How does a small helical protein hold on to a surface where acidic side chains lie among exposed backbone and small greasy patches? Charges need partners, and polar groups that give up water need hydrogen bonds in return. That is the problem posed by this site on the bacterial glycine cleavage system H protein. Nothing here is measured: every structure and binding outcome is a computational prediction.

The target sequence: MPSPDDRRYLESHEWHKPEGDLITIGLSQFAVDELADVTYVEFTQAEGAIKAGESFGEIESVKATSDLYCGVDGTIVETNQQVIDNPALVNEDPFGSGWLIRVKPDAADAVEKLMAAEDYDKQAEG

The starting binder, 83 residues long: GLLEEFIKELEREFRGDKKVFDYNVKILREYLKENPDIEEVDEIALKDFLRRYFKGDPKLVRRYYFLIKAWIKMYIKFVKENR

This is the structural model for those sequences.
Amino acid sequence: MPSPDDRRYLESHEWHKPEGDLITIGLSQFAVDELADVTYVEFTQAEGAIKAGESFGEIESVKATSDLYCGVDGTIVETNQQVIDNPALVNEDPFGSGWLIRVKPDAADAVEKLMAAEDYDKQAEG
Amino acid sequence: GLLEEFIKELEREFRGDKKVFDYNVKILREYLKENPDIEEVDEIALKDFLRRYFKGDPKLVRRYYFLIKAWIKMYIKFVKENR
């Protein structure tokens, strides 16, 4: 299944979707499939500055642990408490209710420099 | 035994910090000492165990509950498939 083209992607599999003046960030289906059952999500901060390439949290599953990376400079304004309370949401709806953080970007066009879905899918598939 | 074989399978596939894996396995082993002939997940017993193990710290209980529960389900399936 092709990754949604309404958002942009990091090589580390985090999608970045513009939604109004914010950017919502979550994990692609490829990341979720590699993790298997997600059991724990932790965010480094509920709010505050973040730089492109910095980790915003950590995710754990039955067979893996991984850092979560932000692709834009900005300010974290929200974390998804539903995912903290029920990590399985990341598996169930990775592109929707399984979102992780929302960032107010420093630059309005920050997401445009990230990988488009078609290129991301080619890179993820190998 | 089967538990050791299960843990070796988990370790082979695990991707992450080995110290984190070893710590998680220790929790699983301690739970299974108290519940040695497990055939299904007992959520009440698991929560009670984790509360005792972490001395009532709710953040640590939440940290490990879903992982240990999932590993118990996987172990039960592993035992059934290897009888």

On the target, strands carry Thr39, Tyr40, Glu58 and Glu60, and a loop containing Val62 and Lys63 leads into Ala64 and Thr65. The binder meets this surface with a loop bearing Phe14 and Arg15, with Asn24 on helix 2, and with one face of helix 4. Each round alters the best design so far.

## Round 1: Ala70

What does A70L do to target engagement? It probably weakens it. The binder's Ala70, on helix 4, only grazes the target's Thr39 and Val62. Leucine offers more greasy surface, yet the variant cannot be placed reliably on the target, so the contacts give no explanation. Alanine stays.

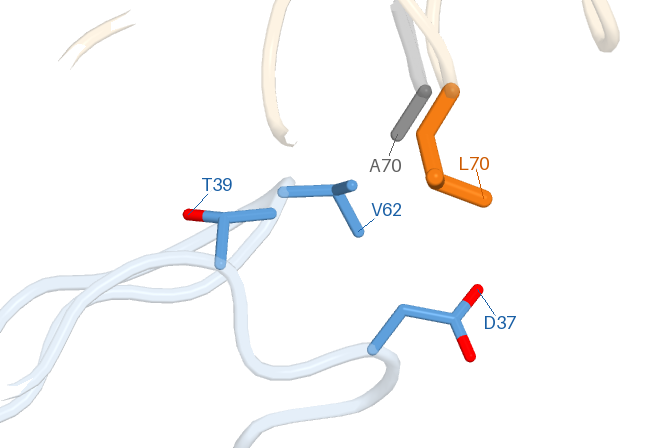
A70L near target Asp37, Thr39 and Val62, with the old side chain gray, the new one orange and target residues blue. Dashes in these pictures mark polar contacts in a single prediction; the text follows the consensus of the predictions, so the two can differ.

## Round 2: Asn24 and Trp71

And what does N24Y/W71K do to affinity? It lowers predicted affinity sharply. The binder's Asn24 hydrogen bonds to target Glu60, while its Trp71 covers target Val62 and bonds to that residue's backbone. With both replaced, no convincing complex emerges. Lysine is plausibly a poor substitute for a broad ring, but either change could be responsible.

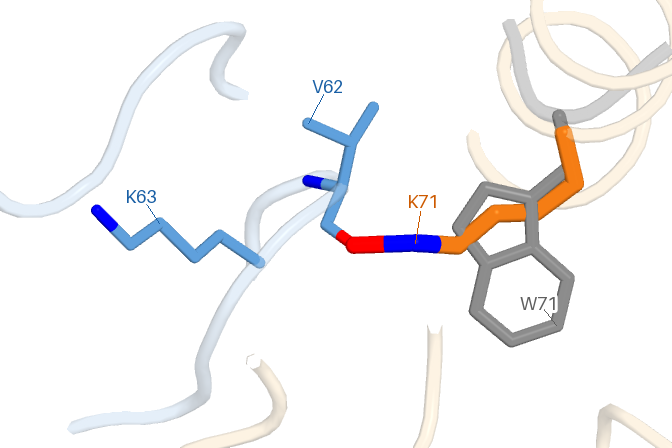
W71K beside target Val62 and Lys63.

## Round 3: Asn24 and Arg62

Would an N24R/R62K variant lose its grip? No, its grip is predicted to tighten. The binder's Arg24 turns the hydrogen bond with target Glu60 into a salt bridge and also reaches the backbone of Ser61. On helix 4, Lys62 rests against target Ile84, which arginine only brushed, and pairs with Asp85. Both place positive charge beside an acid, so the credit cannot be divided. We carry both forward.

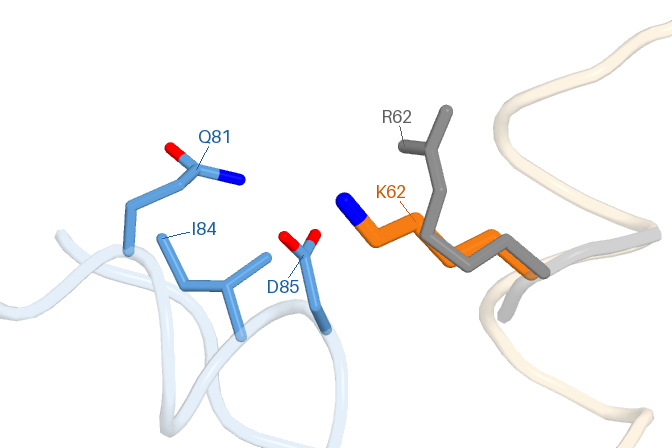
R62K with target Gln81, Ile84 and Asp85.

## Round 4: Arg15 and Arg63

Is R15Y/R63M an upgrade or a downgrade? A large predicted downgrade. The binder's Arg15 makes backbone hydrogen bonds with target Lys63 and Thr65, and its Arg63 lies against target Tyr40 while pairing with Glu60. Methionine cannot form that salt bridge, which may be why the variant finds no dependable position, though the tyrosine could contribute.

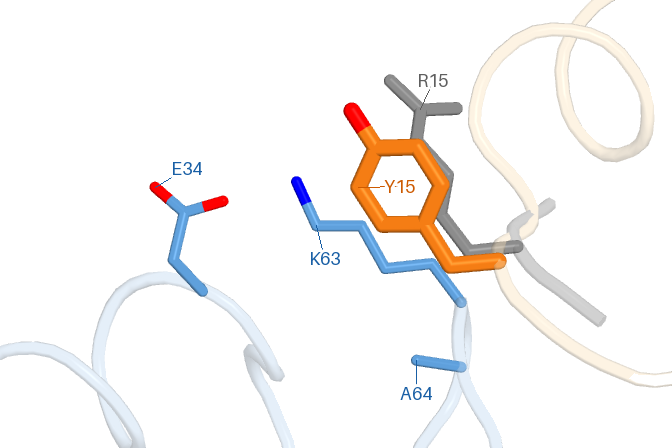
R15Y near target Glu34, Lys63 and Ala64.

## Round 5: Phe66 and Trp71

How does F66I/W71S affect the bound state? It destabilises the modelled complex. The binder's Ile66 still touches target Thr39 and Pro87, as phenylalanine did, but Ser71 gives up tryptophan's hold on target Val62. Elsewhere, binder Asp17 and Val20 pick up target Thr65, while Arg24 trades Glu60 and Ser61 for the Val62 backbone. Losing the indole ring and that salt bridge seems the likeliest cost.

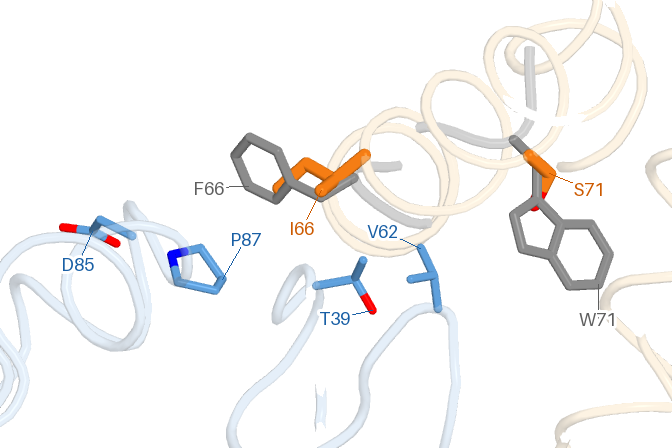
F66I/W71S with target Thr39, Val62, Asp85 and Pro87.

## Round 6: Arg15 and Leu67

Is R15K/L67R worth making? Probably not; binding is predicted to fall steeply, and the binder's placement becomes uncertain. Lysine keeps the charge at binder position 15 and could make the same backbone bonds. Arginine at 67, however, puts a charge where leucine nestles against target Thr39, making it the stronger suspect.

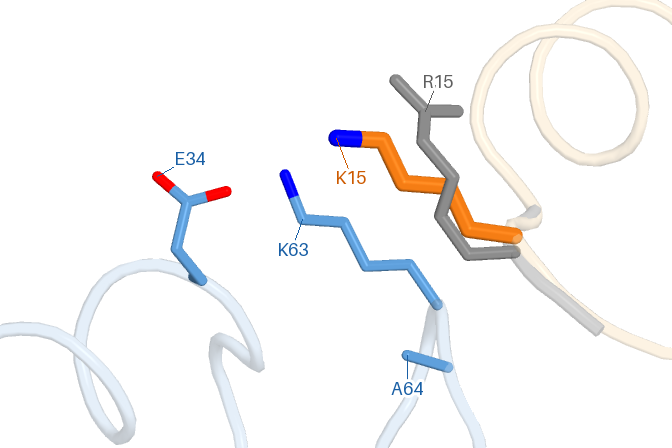
R15K laid onto the earlier design's pose, near target Glu34, Lys63 and Ala64.

## Round 7: Arg63 and Leu67

What follows for engagement from R63T/L67N? It is probably much weaker. These positions sit a turn apart on the binder's helix 4. Threonine lacks arginine's reach and charge for target Glu60, and asparagine offers a polar amide where leucine met Thr39. No trustworthy arrangement remains, and we cannot apportion the blame.

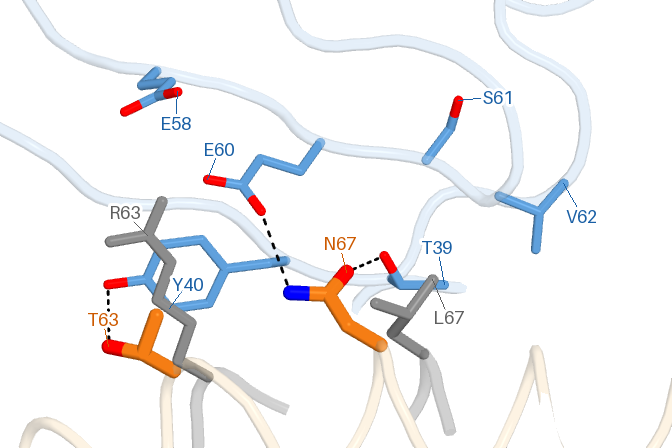
R63T/L67N among target Thr39, Tyr40, Glu58, Glu60, Ser61 and Val62.

## Round 8: Leu67

What about L67I alone? It lowers predicted affinity. The binder's Ile67 keeps the contact with target Thr39 and adds Val62, so the contacts do not account for the decline. Isoleucine branches close to the backbone and generally suits a helix less well, which may matter here. We keep leucine.

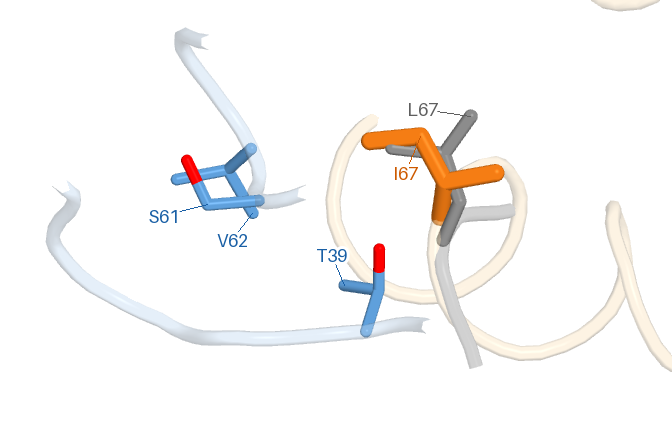
L67I beside target Thr39, Ser61 and Val62.

## Round 9: Arg24 and Lys62

Would R24L/K62G loosen the binder's grip? Yes, greatly, by prediction, leaving no well-defined complex. Leucine cannot reproduce Arg24's bonds to target Glu60 and Ser61. Glycine removes the side chain that met target Ile84 and Asp85, and may also make helix 4 floppier.

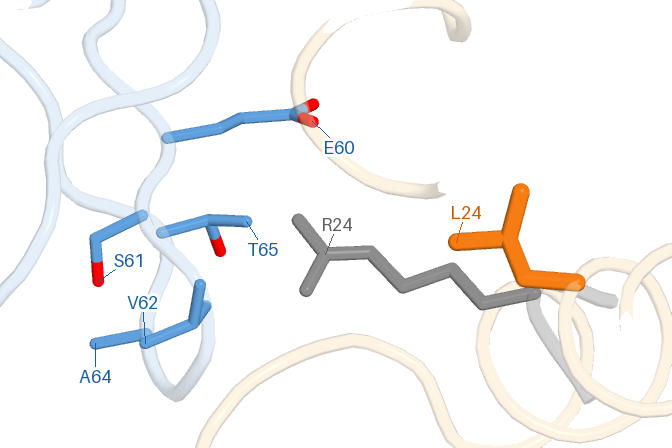
R24L near target Glu60, Ser61, Val62, Ala64 and Thr65.

## Round 10: Leu28 and Phe66

Is L28F/F66N a step up or down? A step up in predicted binding. The binder's Asn66 gives up phenylalanine's contact with target Pro87, but stays against Thr39 and hydrogen bonds to its backbone. Binder Arg15 and Lys62 lose touch with target Ala64 and Ile84, respectively. The new bond may help, as may Phe28 acting within the binder, since neither residue at 28 makes lasting target contact. Both changes are kept.

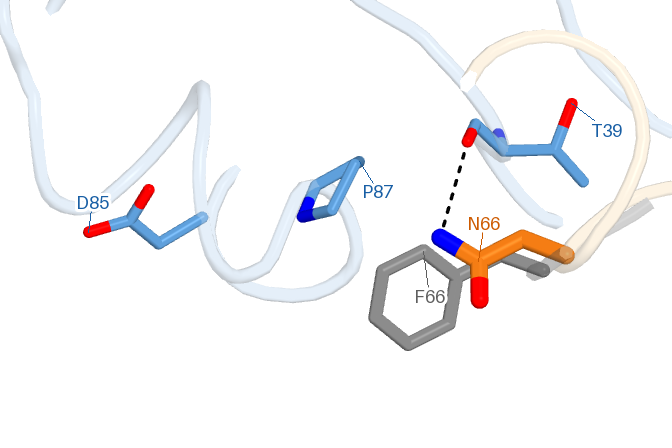
F66N with target Thr39, Asp85 and Pro87.

## Round 11: Phe14 and Gly16

What becomes of the bound state with F14L/G16N? It is predicted to be strongly destabilised. The binder's Phe14 lies across target Lys63 and Ala64, whereas leucine scarcely reaches Lys63. Asn16 meets Ala64 and bonds to the backbone of Thr65, which glycine only skimmed, and binder Arg63 gains a salt bridge with target Glu58. But Arg15's backbone bonds to the target vanish, suggesting that the loop has shifted out of register.

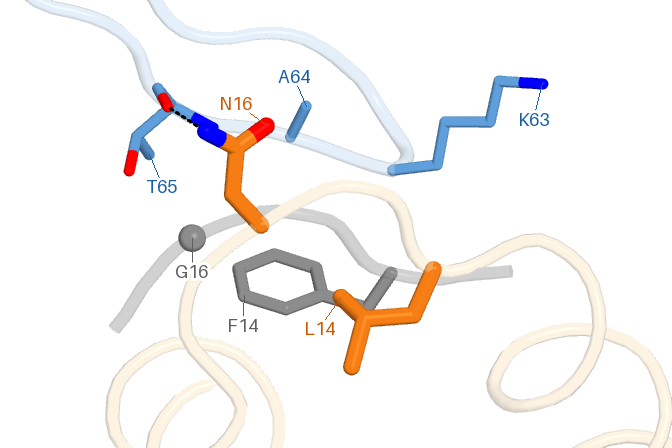
F14L/G16N against target Lys63, Ala64 and Thr65.

## Round 12: Val20 and Tyr53

Would V20D/Y53F be worth it? Probably, yes; a gain in binding is predicted. On helix 2, the binder's Asp20 hydrogen bonds to target Thr65, which valine hardly met, and Arg24 adds a bond to the target's Ala64 backbone. These may outweigh the repulsion between Asp20 and target Glu58. Position 53, on helix 3, has no regular target contact before or after, but an indirect contribution is possible. The pair goes forward.

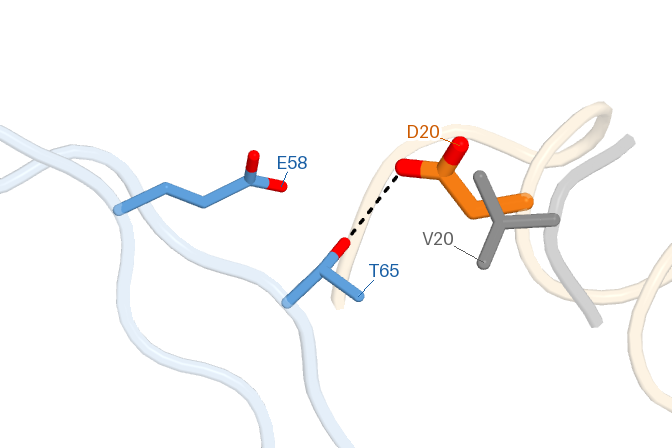
V20D beside target Glu58 and Thr65.

## Round 13: Phe14 and Arg63

What should we expect of F14H/R63Y? Probably far weaker engagement. Histidine is smaller and more polar than the binder's phenylalanine over target Lys63 and Ala64. Tyrosine might still lie against target Tyr40, but cannot replace arginine's salt bridge with Glu60. The variant has no reliable bound position, so these explanations remain inferences.

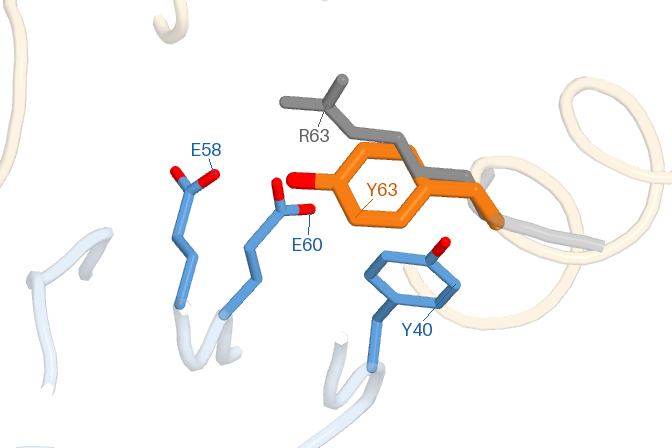
R63Y laid onto the earlier design's pose, near target Tyr40, Glu58 and Glu60.

## Round 14: Arg15 and Ala70

Where does R15V/A70F take affinity? Down, according to the prediction. The binder's Val15 keeps the backbone bonds to target Lys63 and Thr65 but loses the salt bridge that arginine makes with Glu34 in this model. Phe70 spreads over target Asp37, Thr39 and Val62, and Arg24 gains a bond to the Val62 backbone. Added contact evidently guarantees nothing, and this is another enlargement at 70 that brings no gain.

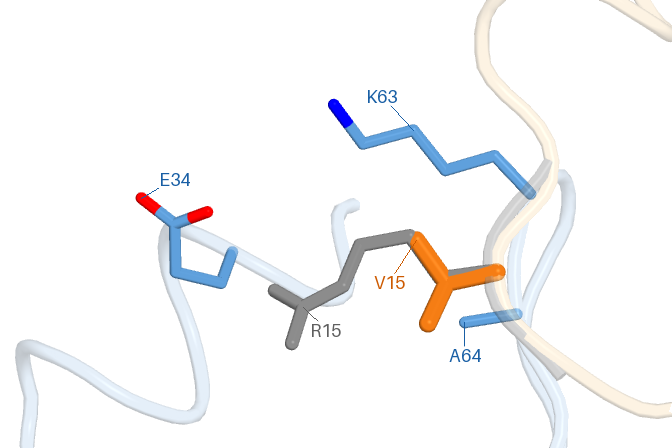
R15V near target Glu34, Lys63 and Ala64.

## Round 15: Arg24

Would R24A cost the binder its grip? Yes, its predicted grip loosens drastically. Arginine's long side chain pairs with target Glu60 and donates hydrogen bonds to the backbone of Ser61 and Ala64, and alanine does none of this. Because the change comes alone, it shows directly how much the modelled interface depends on Arg24.

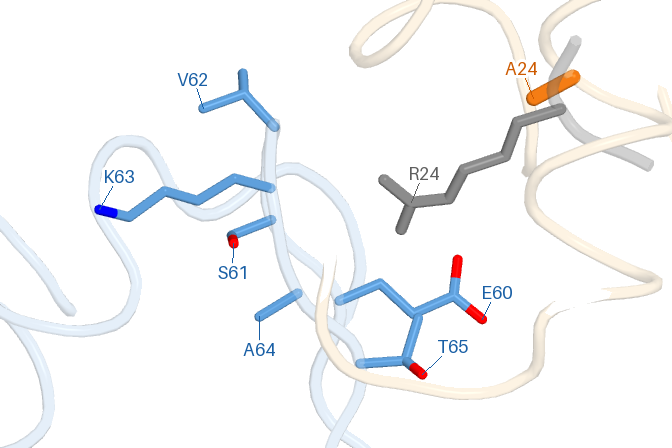
R24A among target Glu60, Ser61, Val62, Lys63, Ala64 and Thr65.

## Round 16: Tyr23

Is Y23M an upgrade or a downgrade? A predicted upgrade. Neither tyrosine nor methionine at this helix 2 position holds a persistent contact with the target, so the interface does not explain it. Perhaps methionine helps the binder present neighbouring Arg24. Met23 joins the best design so far.

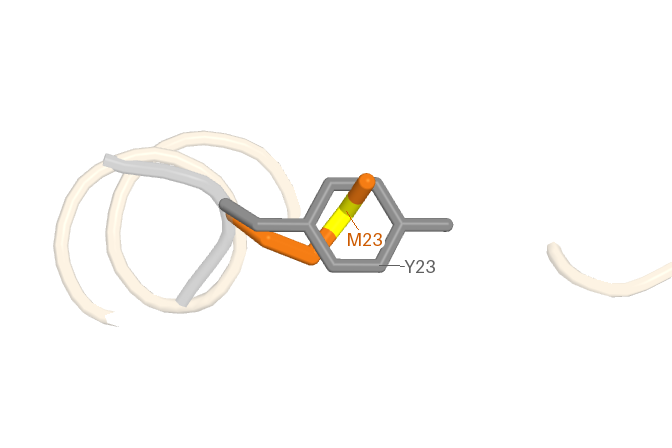
Y23M, with no target residue close enough to be drawn.

## Round 17: Arg15

How does R15K by itself affect the bound state? The predicted stability is essentially unaltered. The binder's Lys15 makes the same backbone bonds to target Lys63 and Thr65, which need no particular side chain. This strengthens the case against L67R in round 6, although the background differs. Arginine stays.

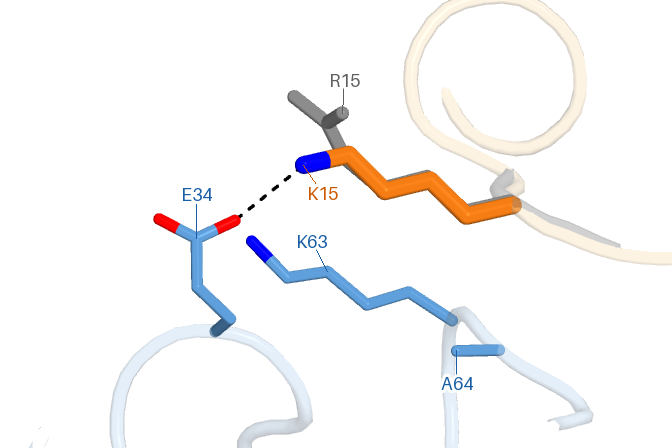
R15K beside target Glu34, Lys63 and Ala64.

## Round 18: Phe14 and Arg15

Is F14Y/R15K worth pursuing? Probably not; predicted binding falls. The binder's Tyr14 still covers target Lys63 and Ala64 and adds a hydrogen bond to Thr65, while Lys15 keeps its backbone bonds and pairs with Glu34. Binder Arg24 also gains target Thr65, and Trp71 settles against Val62, but Asp20 loses Thr65. Since R15K alone is neutral, tyrosine is the likely cause, perhaps by competing with Asp20.

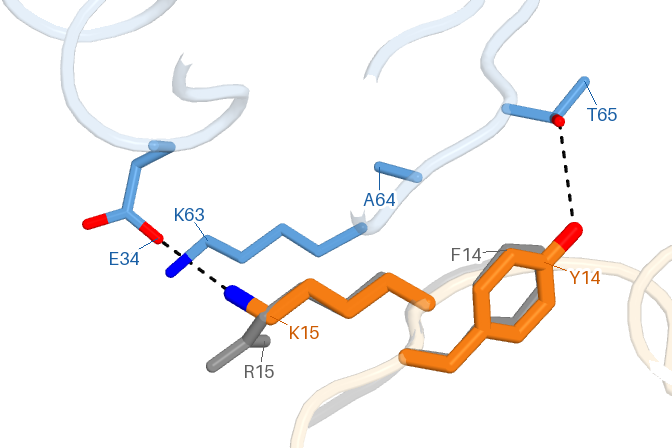
F14Y/R15K with target Glu34, Lys63, Ala64 and Thr65.

## What this target wants

The best design overall comes from round 16 and carries V20D/Y23M/N24R/L28F/Y53F/R62K/F66N. Its interface is modelled with confidence, and its predicted binding is far better than the starting binder's.

Its sequence: GLLEEFIKELEREFRGDKKDFDMRVKIFREYLKENPDIEEVDEIALKDFLRRFFKGDPKLVKRYYNLIKAWIKMYIKFVKENR

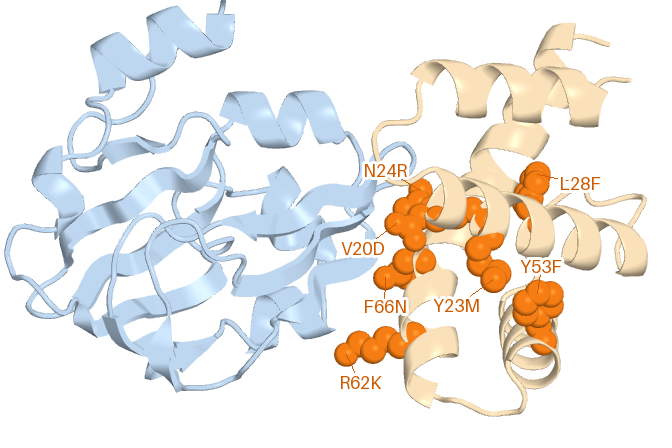
The final complex, with the target pale blue, the binder pale orange and side chains that differ from the start as orange spheres.

The predictions favor long, positive side chains around target Glu60. Binder Arg24 has the clearest support, combining a salt bridge with backbone recognition. Arg63 shares that acid and leans on Tyr40, while binder Lys59 pairs with target Glu42.

In the binder's loop, they favor phenylalanine at 14 over target Lys63 and Ala64, glycine at 16, and a backbone at 15 set to bond with Lys63 and Thr65; arginine or lysine serves there. Binder Asp20 and Asn66 supply hydrogen bonds to target Thr65 and Thr39, though each arrived with another change. Around target Val62, the preferred binder residues are Leu67 and Met74 for nonpolar contact, Trp71 for its backbone bond, and a small Ala70. Met23 helps without steady target contact.

The predictions argue against removing the charge at binder position 24 or 63, disturbing the loop, making 67 polar or branched near the backbone, enlarging 70, or replacing Trp71. Much of that evidence comes from paired changes, and it repeatedly suggests that a new contact is a poor bargain when it displaces an established one.